# Reading a nanobody's interface with Cas6

The target is a CRISPR-associated Cas6 C-terminal domain-containing protein from Megamonas funiformis, and the sequence here may cover only one domain. The site combines a largely hydrophobic helical surface, a strand near the C-terminus and the chain's first few residues.

Target sequence: MPRKIIEFIYTLTPMIIKAENGYWKNCMSQEEFEQRFIINLTKKINNFKGDINDKDEINIEKFYSTIEFLNKTPVPMKYKNIKLLGDKVRLAVLDDEKSQEMAYLSLGVGLGEMNSRGAGFVNYRWL

Starting nanobody (VHH): EVQLVESGGGLVQAGGSLRLSCVASGIIVEDSVMAWYRQPPGNERDWVATIVLRYIFYADSVKGRFTVSRDNAKNTLYLQMNSLEPEDTATYYCWDLFSGIWGQGTLVTVSS

Structure prediction before any mutation:
Amino acid sequence: MPRKIIEFIYTLTPMIIKAENGYWKNCMSQEEFEQRFIINLTKKINNFKGDINDKDEINIEKFYSTIEFLNKTPVPMKYKNIKLLGDKVRLAVLDDEKSQEMAYLSLGVGLGEMNSRGAGFVNYRWL
Amino acid sequence: EVQLVESGGGLVQAGGSLRLSCVASGIIVEDSVMAWYRQPPGNERDWVATIVLRYIFYADSVKGRFTVSRDNAKNTLYLQMNSLEPEDTATYYCWDLFSGIWGQGTLVTVSS
Repeated sequence: MPRKIIEFIYTLTPMIIKAENGYWKNCMSQEEFEQRFIINLTKKINNFKGDINDKDEINIEKFYSTIEFLNKTPVPMKYKNIKLLGDKVRLAVLDDEKSQEMAYLSLGVGLGEMNSRGAGFVNYRWL
Repeated sequence: EVQLVESGGGLVQAGGSLRLSCVASGIIVEDSVMAWYRQPPGNERDWVATIVLRYIFYADSVKGRFTVSRDNAKNTLYLQMNSLEPEDTATYYCWDLFSGIWGQGTLVTVSS
């Protein structure tokens, strides 16, 4: 049965990538920021319980062609007594099988850090 | 029309086990992103577990005690709950991300 092809995923709640100075633009390039959340998603996949016999190829390749930042300024998210700063993004997802797997996983676990506290939840648009 | 129907809830003593079922129609469970949530009495719904493709993710509070599985031939999602504690008392819901549909819920009561 054909799976639905995800064209876009976009954040509903701010995506958090923790940075030394509170917000990533103060200390990292956009390329570095993108690598960080792709690595974060890959780590989530590698930590699941299940039958993964093909762990020889950890795919850290970019699963999207473009990233669009929808926020002009950092988006605050309160967590206990701290204020975390995040972003709202939209990703144009590539249509190959591996990219679609990464997109599906992001729908299930979210993007970035602090997903268990509500950060980085995403929605989608189909072809 | 998407429909999710949970069953298997009931009263159980602490340390006991229950298996919940979520029978789906209008979607294919294997191809969807699905989750279990629970709502303790007087509280908001809490995430329990998510299944997407071959991957299953659990909340820390249930990890090692709860197991999600599915039977693709029956289009059914399961939640096996072991070593139940009174804090697990809640109405349990299954949820499908693509349709946004919730089941009606099934009540689990864990007595001490």

Every structure and binding effect here comes from computation, with nothing measured at the bench. Residues are numbered sequentially along each chain, without an antibody numbering scheme. Each round makes one or two swaps in the working design, the best binder so far, and is judged against it.

## CDR2 and the helical surface

Does swapping binder Arg54 to Trp reduce affinity for the target? Yes, predicted affinity falls. This arginine, in the CDR2 loop, forms a salt bridge with target Glu101, while the tryptophan variant cannot be placed reliably. The swap both removes a charge and adds a bulky, rigid ring. The ring may be hard to accommodate, but this round alone cannot separate the two effects.

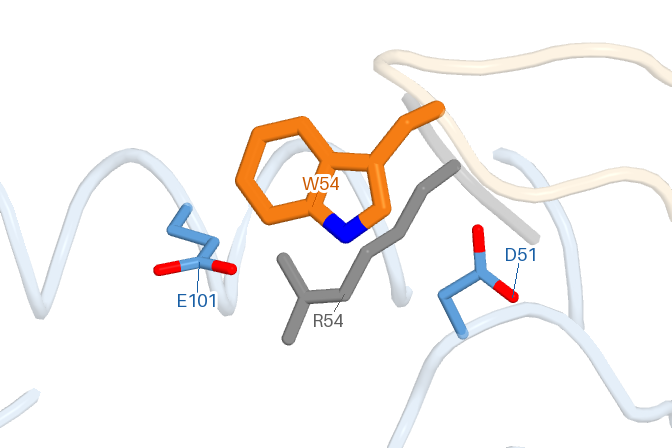
Arg54 to Trp near target Asp51 and Glu101, with the old side chain gray, the new one orange and target residues blue. Dashes in these pictures mark polar contacts in a single prediction; some don't hold up in repeat predictions, and the text doesn't count them.

Is binder Tyr55 to Ile predicted to strengthen or weaken binding? It is predicted to weaken it. The tyrosine rests against target Ile45 and Leu105 and hydrogen-bonds to Glu101. The variant's contacts are uncertain, but isoleucine is shorter and has no hydroxyl, which suggests that hydrophobicity alone is not enough here.

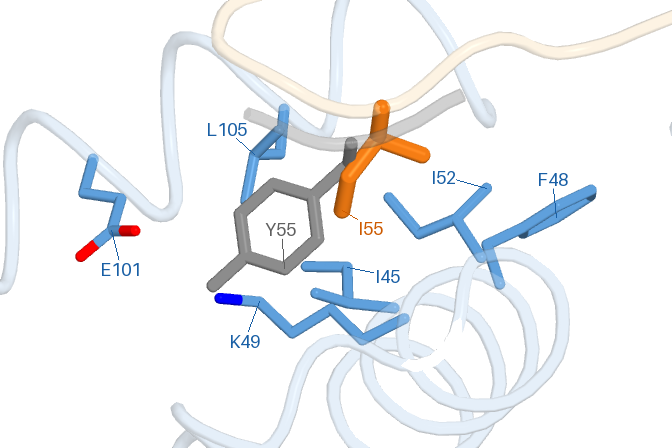
Tyr55 to Ile, with target Ile45, Phe48, Glu101 and Leu105.

True or false: with Arg54 swapped to Asn, the binder holds less tightly than the working design. False; predicted binding is roughly equal. The salt bridge to target Glu101 disappears, and the asparagine only grazes target Phe48. The bridge therefore seems dispensable, and tryptophan's trouble more likely comes from its bulk or hydrophobicity. With nothing gained, Arg54 stays.

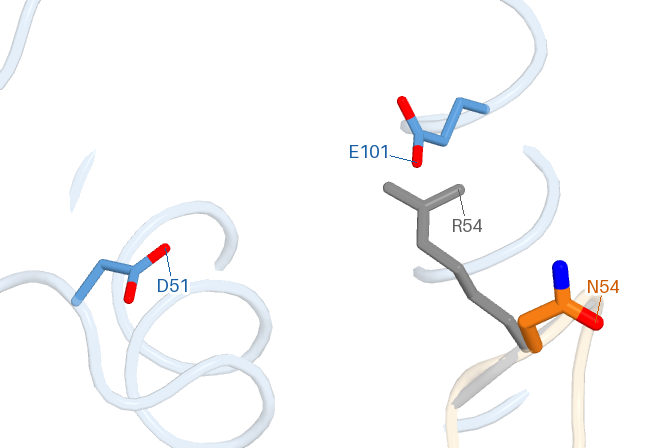
Arg54 to Asn, with target Asp51 and Glu101.

Should binder Leu53 to Gly be considered a gain-of-binding swap? No, it brings a large predicted loss. Leucine lies against target Glu101 and Tyr104, and no dependable placement emerges for the variant. Glycine removes the side chain and frees the backbone, so the cost may reflect both lost packing and a floppier loop.

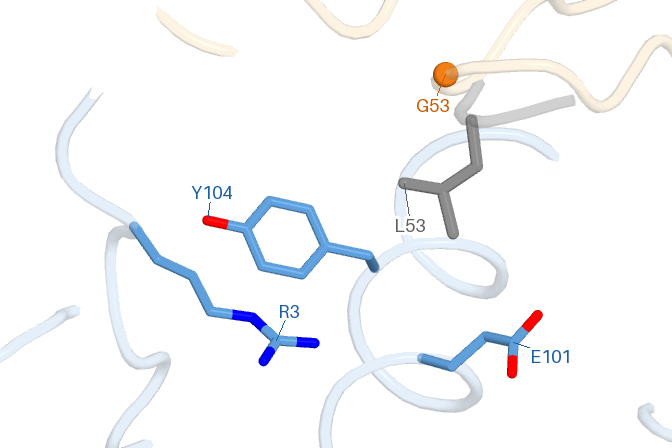
Leu53 to Gly, with target Arg3, Glu101 and Tyr104.

Would Tyr55 to Lys hurt how this binder sticks? Yes, it is predicted to hurt. Lysine could in principle pair with target Glu101, the tyrosine's hydrogen-bond partner, but no trustworthy structure shows that happening. A flexible, charged chain is probably a poor substitute for a ring lying on target Ile45 and Leu105.

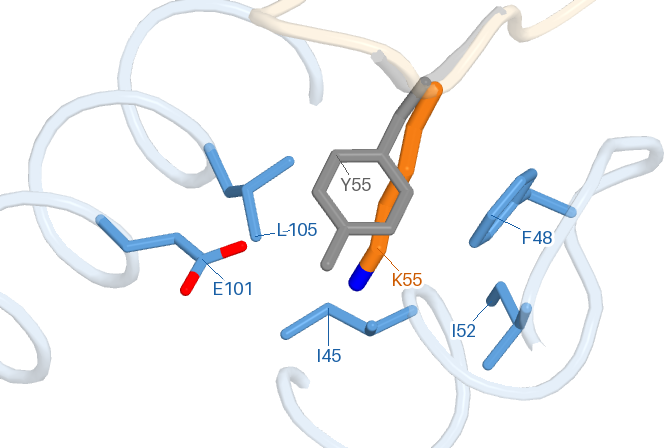
Tyr55 to Lys, overlaid on the working design's pose, with target Ile45, Glu101 and Leu105.

Does binder Tyr55 to Arg reduce affinity? Yes, computed affinity drops sharply. Arginine offers a flat end group and hydrogen-bond donors, yet it puts a charge where tyrosine meets the target's hydrophobic Ile45 and Leu105. That mismatch is a plausible cause, although the variant's contacts are too uncertain to explain why it fares worse than lysine.

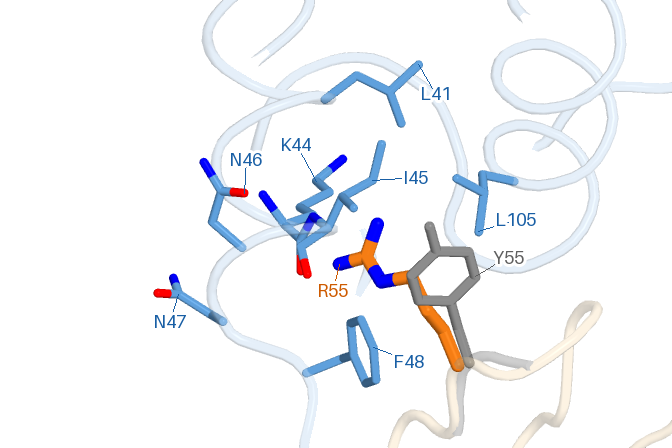
Tyr55 to Arg, overlaid on the working design's pose, with target Lys44, Ile45, Phe48 and Leu105.

Is pairing Thr50 to Ser with Tyr55 to Arg predicted to strengthen or weaken the binder's hold? It is predicted to weaken it greatly, leaving the binding geometry unresolved. Binder Thr50 touches target Gly108, and serine trims away its methyl group. Since the arginine swap is very costly alone, we learn only that serine does not rescue it.

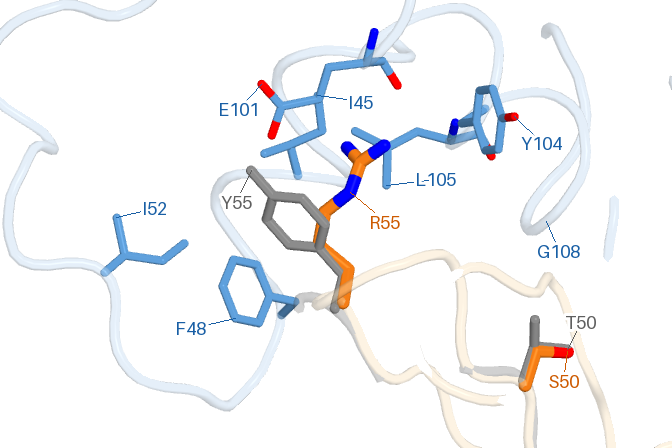
Thr50 to Ser and Tyr55 to Arg, overlaid on the working design's pose, with target Ile45, Glu101, Leu105 and Gly108.

## The target's N-terminus and C-terminal strand

True or false: swapping Asp31 to Asn in CDR1 makes the binder hold less tightly than the working design, which is still the starting sequence. False; modelled binding is about the same. Aspartate forms a salt bridge with target Arg3. Asparagine instead leans on Arg3 and hydrogen-bonds to the backbone of target Met1, perhaps an even trade. The swap is not kept.

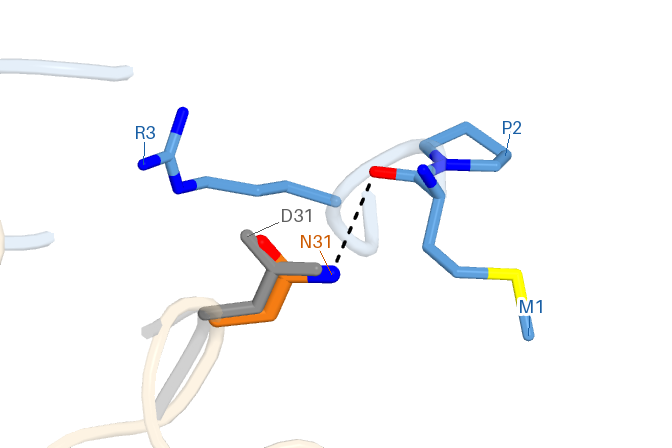
Asp31 to Asn, with target Met1, Pro2 and Arg3.

Should a binder with both Asp31 to Leu and Phe98 to His be considered a gain-of-binding variant? Yes, the predicted gain is large, and both swaps enter the working design. Leu31 gives up the salt bridge with target Arg3 and nestles against Pro2 and Lys4, whose ring and hydrocarbon stem can suit a nonpolar partner. In CDR3, His98 keeps phenylalanine's contacts with target Tyr124 and Trp126 and hydrogen-bonds to the Tyr124 backbone, but no longer reaches Tyr104 or Leu107.

The whole binder also shifts. Its Val33 now meets target Tyr124, its Phe57 meets target Gly108, and its Leu97 gains a backbone hydrogen bond with target Asn123. Meanwhile binder Val52, Leu53 and Tyr55 lose touch with target Leu105, Glu101 and Ile45, respectively. A better seat along the strand may explain the gain, but neither swap is tested alone, so neither can claim the credit.

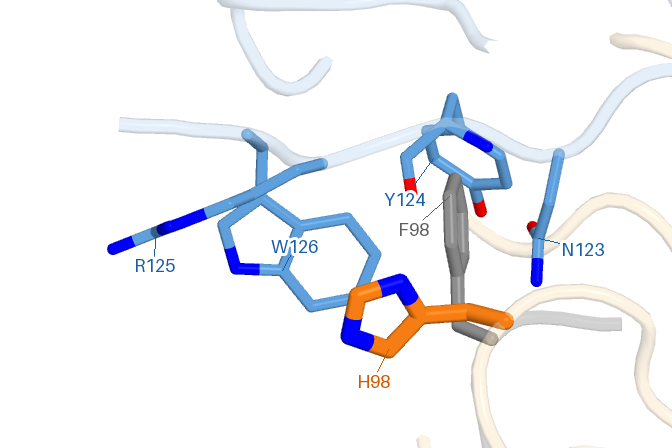
Phe98 to His, with the old binder overlaid on the new pose, beside target Asn123, Tyr124 and Trp126.

Would Leu53 to Tyr hurt how the binder sticks? No, it is actually expected to help, and Tyr53 joins the working design. Leucine at this point touches target Arg3 and Tyr104; tyrosine keeps both and extends to Met1. Elsewhere, binder Val52 picks up target Leu107 and binder His98 gains a backbone hydrogen bond with target Asn123, while binder Tyr55 parts from target Ile52. Taken with the glycine result, this suggests that position 53 rewards a side chain that covers more surface.

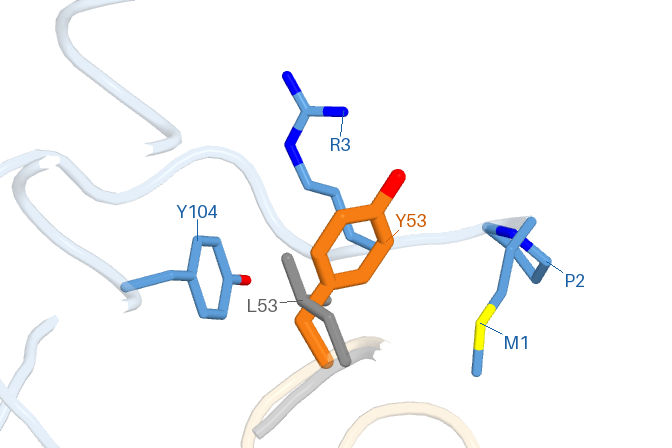
Leu53 to Tyr, with target Met1, Pro2, Arg3 and Tyr104.

Does binder Leu97 to Ile reduce affinity? Yes, and the predicted drop is steep. Leucine touches target Leu107, Asn123 and Tyr124. Isoleucine keeps the last two and the backbone hydrogen bond to Asn123 but misses Leu107, and binder His98 loses its own backbone bond to Asn123.

New contacts do not compensate: binder Val33 meets target Tyr104, binder Tyr55 regains target Ile52, and binder Arg54 forms a salt bridge with target Asp54. Isoleucine has the same atoms as leucine but branches closer to the backbone, so shape probably matters here, both for reaching the helix and for holding CDR3 along the strand.

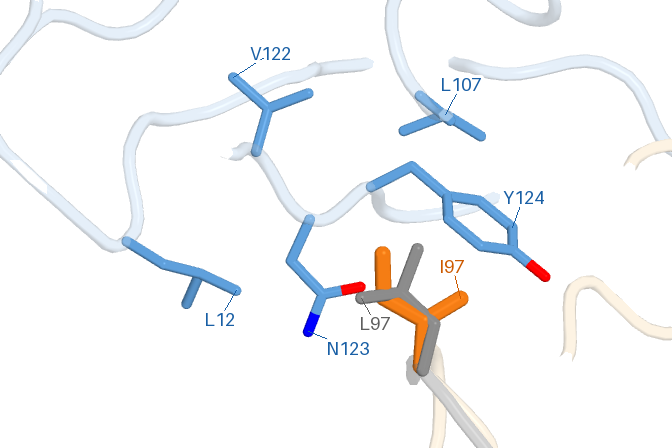
Leu97 to Ile, with target Leu107, Val122, Asn123 and Tyr124.

## CDR2 and CDR3 across the hydrophobic patch

Is combining binder Arg54 to Leu with Phe57 to Asn predicted to strengthen or weaken binding? It is predicted to weaken it severely, and the variant has no clear placement. Arg54 pairs with target Glu101, while Phe57 covers target Phe48, Gly108 and Val109. Because the salt bridge looks dispensable in an earlier round, trading the ring for a small polar amide is the likelier culprit, though the swaps are not separated.

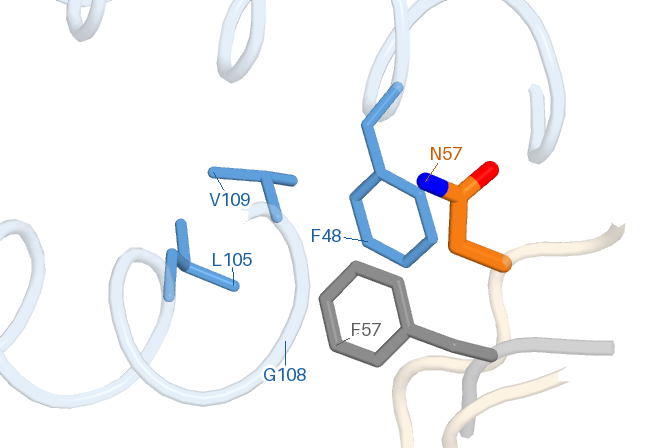
Phe57 to Asn, with target Phe48, Leu105, Gly108 and Val109.

True or false: with Val52 swapped to Lys, the binder holds less tightly than the working design. True; it is modelled to bind far less tightly. Valine sits against target Tyr104 and Leu107. Where lysine would settle is unclear, but a long, charged side chain probably finds neither room nor a compensating charge in that spot.

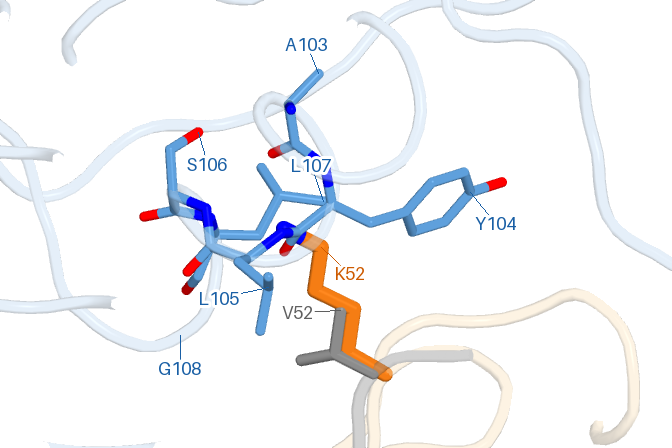
Val52 to Lys, overlaid on the working design's pose, with target Tyr104, Leu105, Leu107 and Gly108.

Should binder Tyr53 to Glu together with Tyr55 to Glu count as a gain of binding? No, predicted binding falls a long way. Tyr53 covers target Met1, Arg3 and Tyr104, while Tyr55 now rests on target Phe48 and Leu105 and hydrogen-bonds to Glu101. The new contacts cannot be read reliably. Losing both rings presumably costs packing, and a glutamate at position 55 may also repel target Glu101.

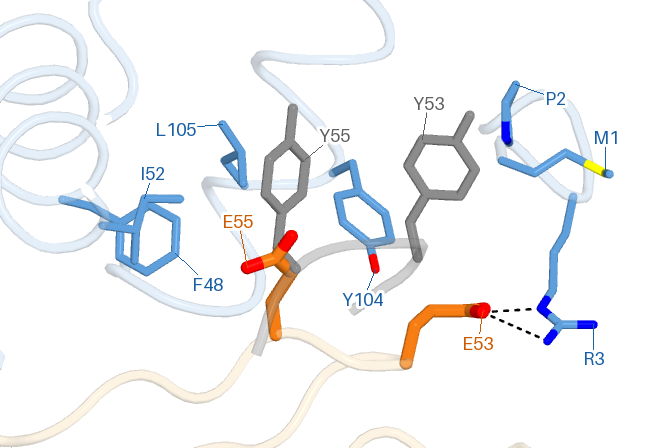
Tyr53 to Glu and Tyr55 to Glu, with target Met1, Arg3, Phe48, Tyr104 and Leu105.

Would Arg54 to Val plus Leu97 to Asp hurt how the binder sticks? Yes, it is predicted to hurt badly, and no convincing complex emerges. Valine cannot form the salt bridge with target Glu101, and aspartate brings a charge to where leucine meets target Leu107 and Tyr124. Burying a carboxylate is costly, so suspicion falls on position 97, although valine may contribute.

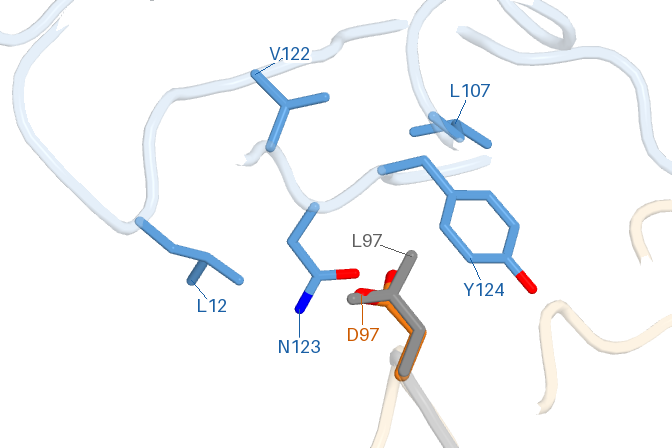
Leu97 to Asp, overlaid on the working design's pose, with target Leu12, Leu107, Asn123 and Tyr124.

Do binder Phe57 to Leu and Leu97 to His together reduce affinity? Yes, predicted affinity is much lower, and the variant's geometry is uncertain. Leucine offers less surface than phenylalanine to target Phe48, Gly108 and Val109, while histidine puts a polar ring at the position facing target Leu107. Either change, or both, could be responsible.

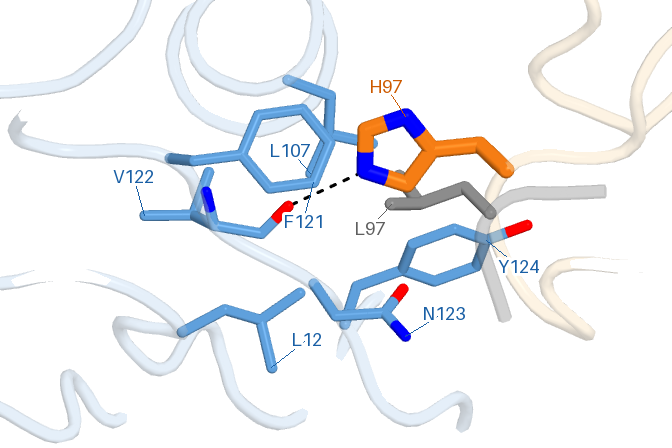
Leu97 to His, with target Leu107, Phe121, Asn123 and Tyr124.

## The interface as a whole

The best design overall carries Asp31 to Leu, Leu53 to Tyr and Phe98 to His. It is predicted to bind far better than the starting nanobody, and its interface is modelled with confidence.

Final sequence: EVQLVESGGGLVQAGGSLRLSCVASGIIVELSVMAWYRQPPGNERDWVATIVYRYIFYADSVKGRFTVSRDNAKNTLYLQMNSLEPEDTATYYCWDLHSGIWGQGTLVTVSS

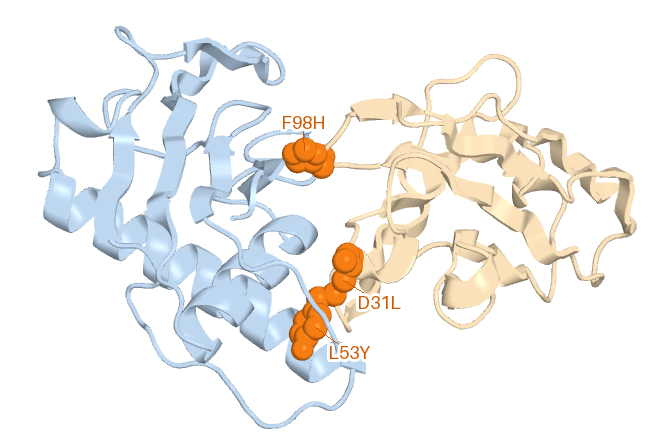
The final complex, with the target pale blue, the binder pale orange and the side chains that differ from the start as orange spheres.

So what does this target want from a binder? On its helices, the predictions favor nonpolar and aromatic side chains from CDR2. Compact Val52 fits against target Tyr104 and Leu107, and Phe57 covers target Phe48, Gly108 and Val109. Tyr55 supplies both a ring for target Phe48 and Leu105 and a hydrogen bond for Glu101. At position 53, tyrosine is preferred to leucine, and leucine to glycine, with the ring spanning target Tyr104 and the N-terminus.

Along the strand, the predictions favor leucine at binder position 97, reaching target Leu107, and backbone hydrogen bonds from CDR3 to target Asn123. Binder Leu31, against target Pro2, Arg3 and Lys4, and binder His98, against target Tyr124 and Trp126, are supported only as a pair.

The starting salt bridges seem to matter less, since asparagine replaces either binder partner with little predicted effect. The predictions argue against charge at binder positions 52 and 55, glycine at 53, tryptophan at 54, and isoleucine at 55 or 97. Paired swaps suggest, less firmly, that Phe57 should not shrink and that position 97 should stay nonpolar.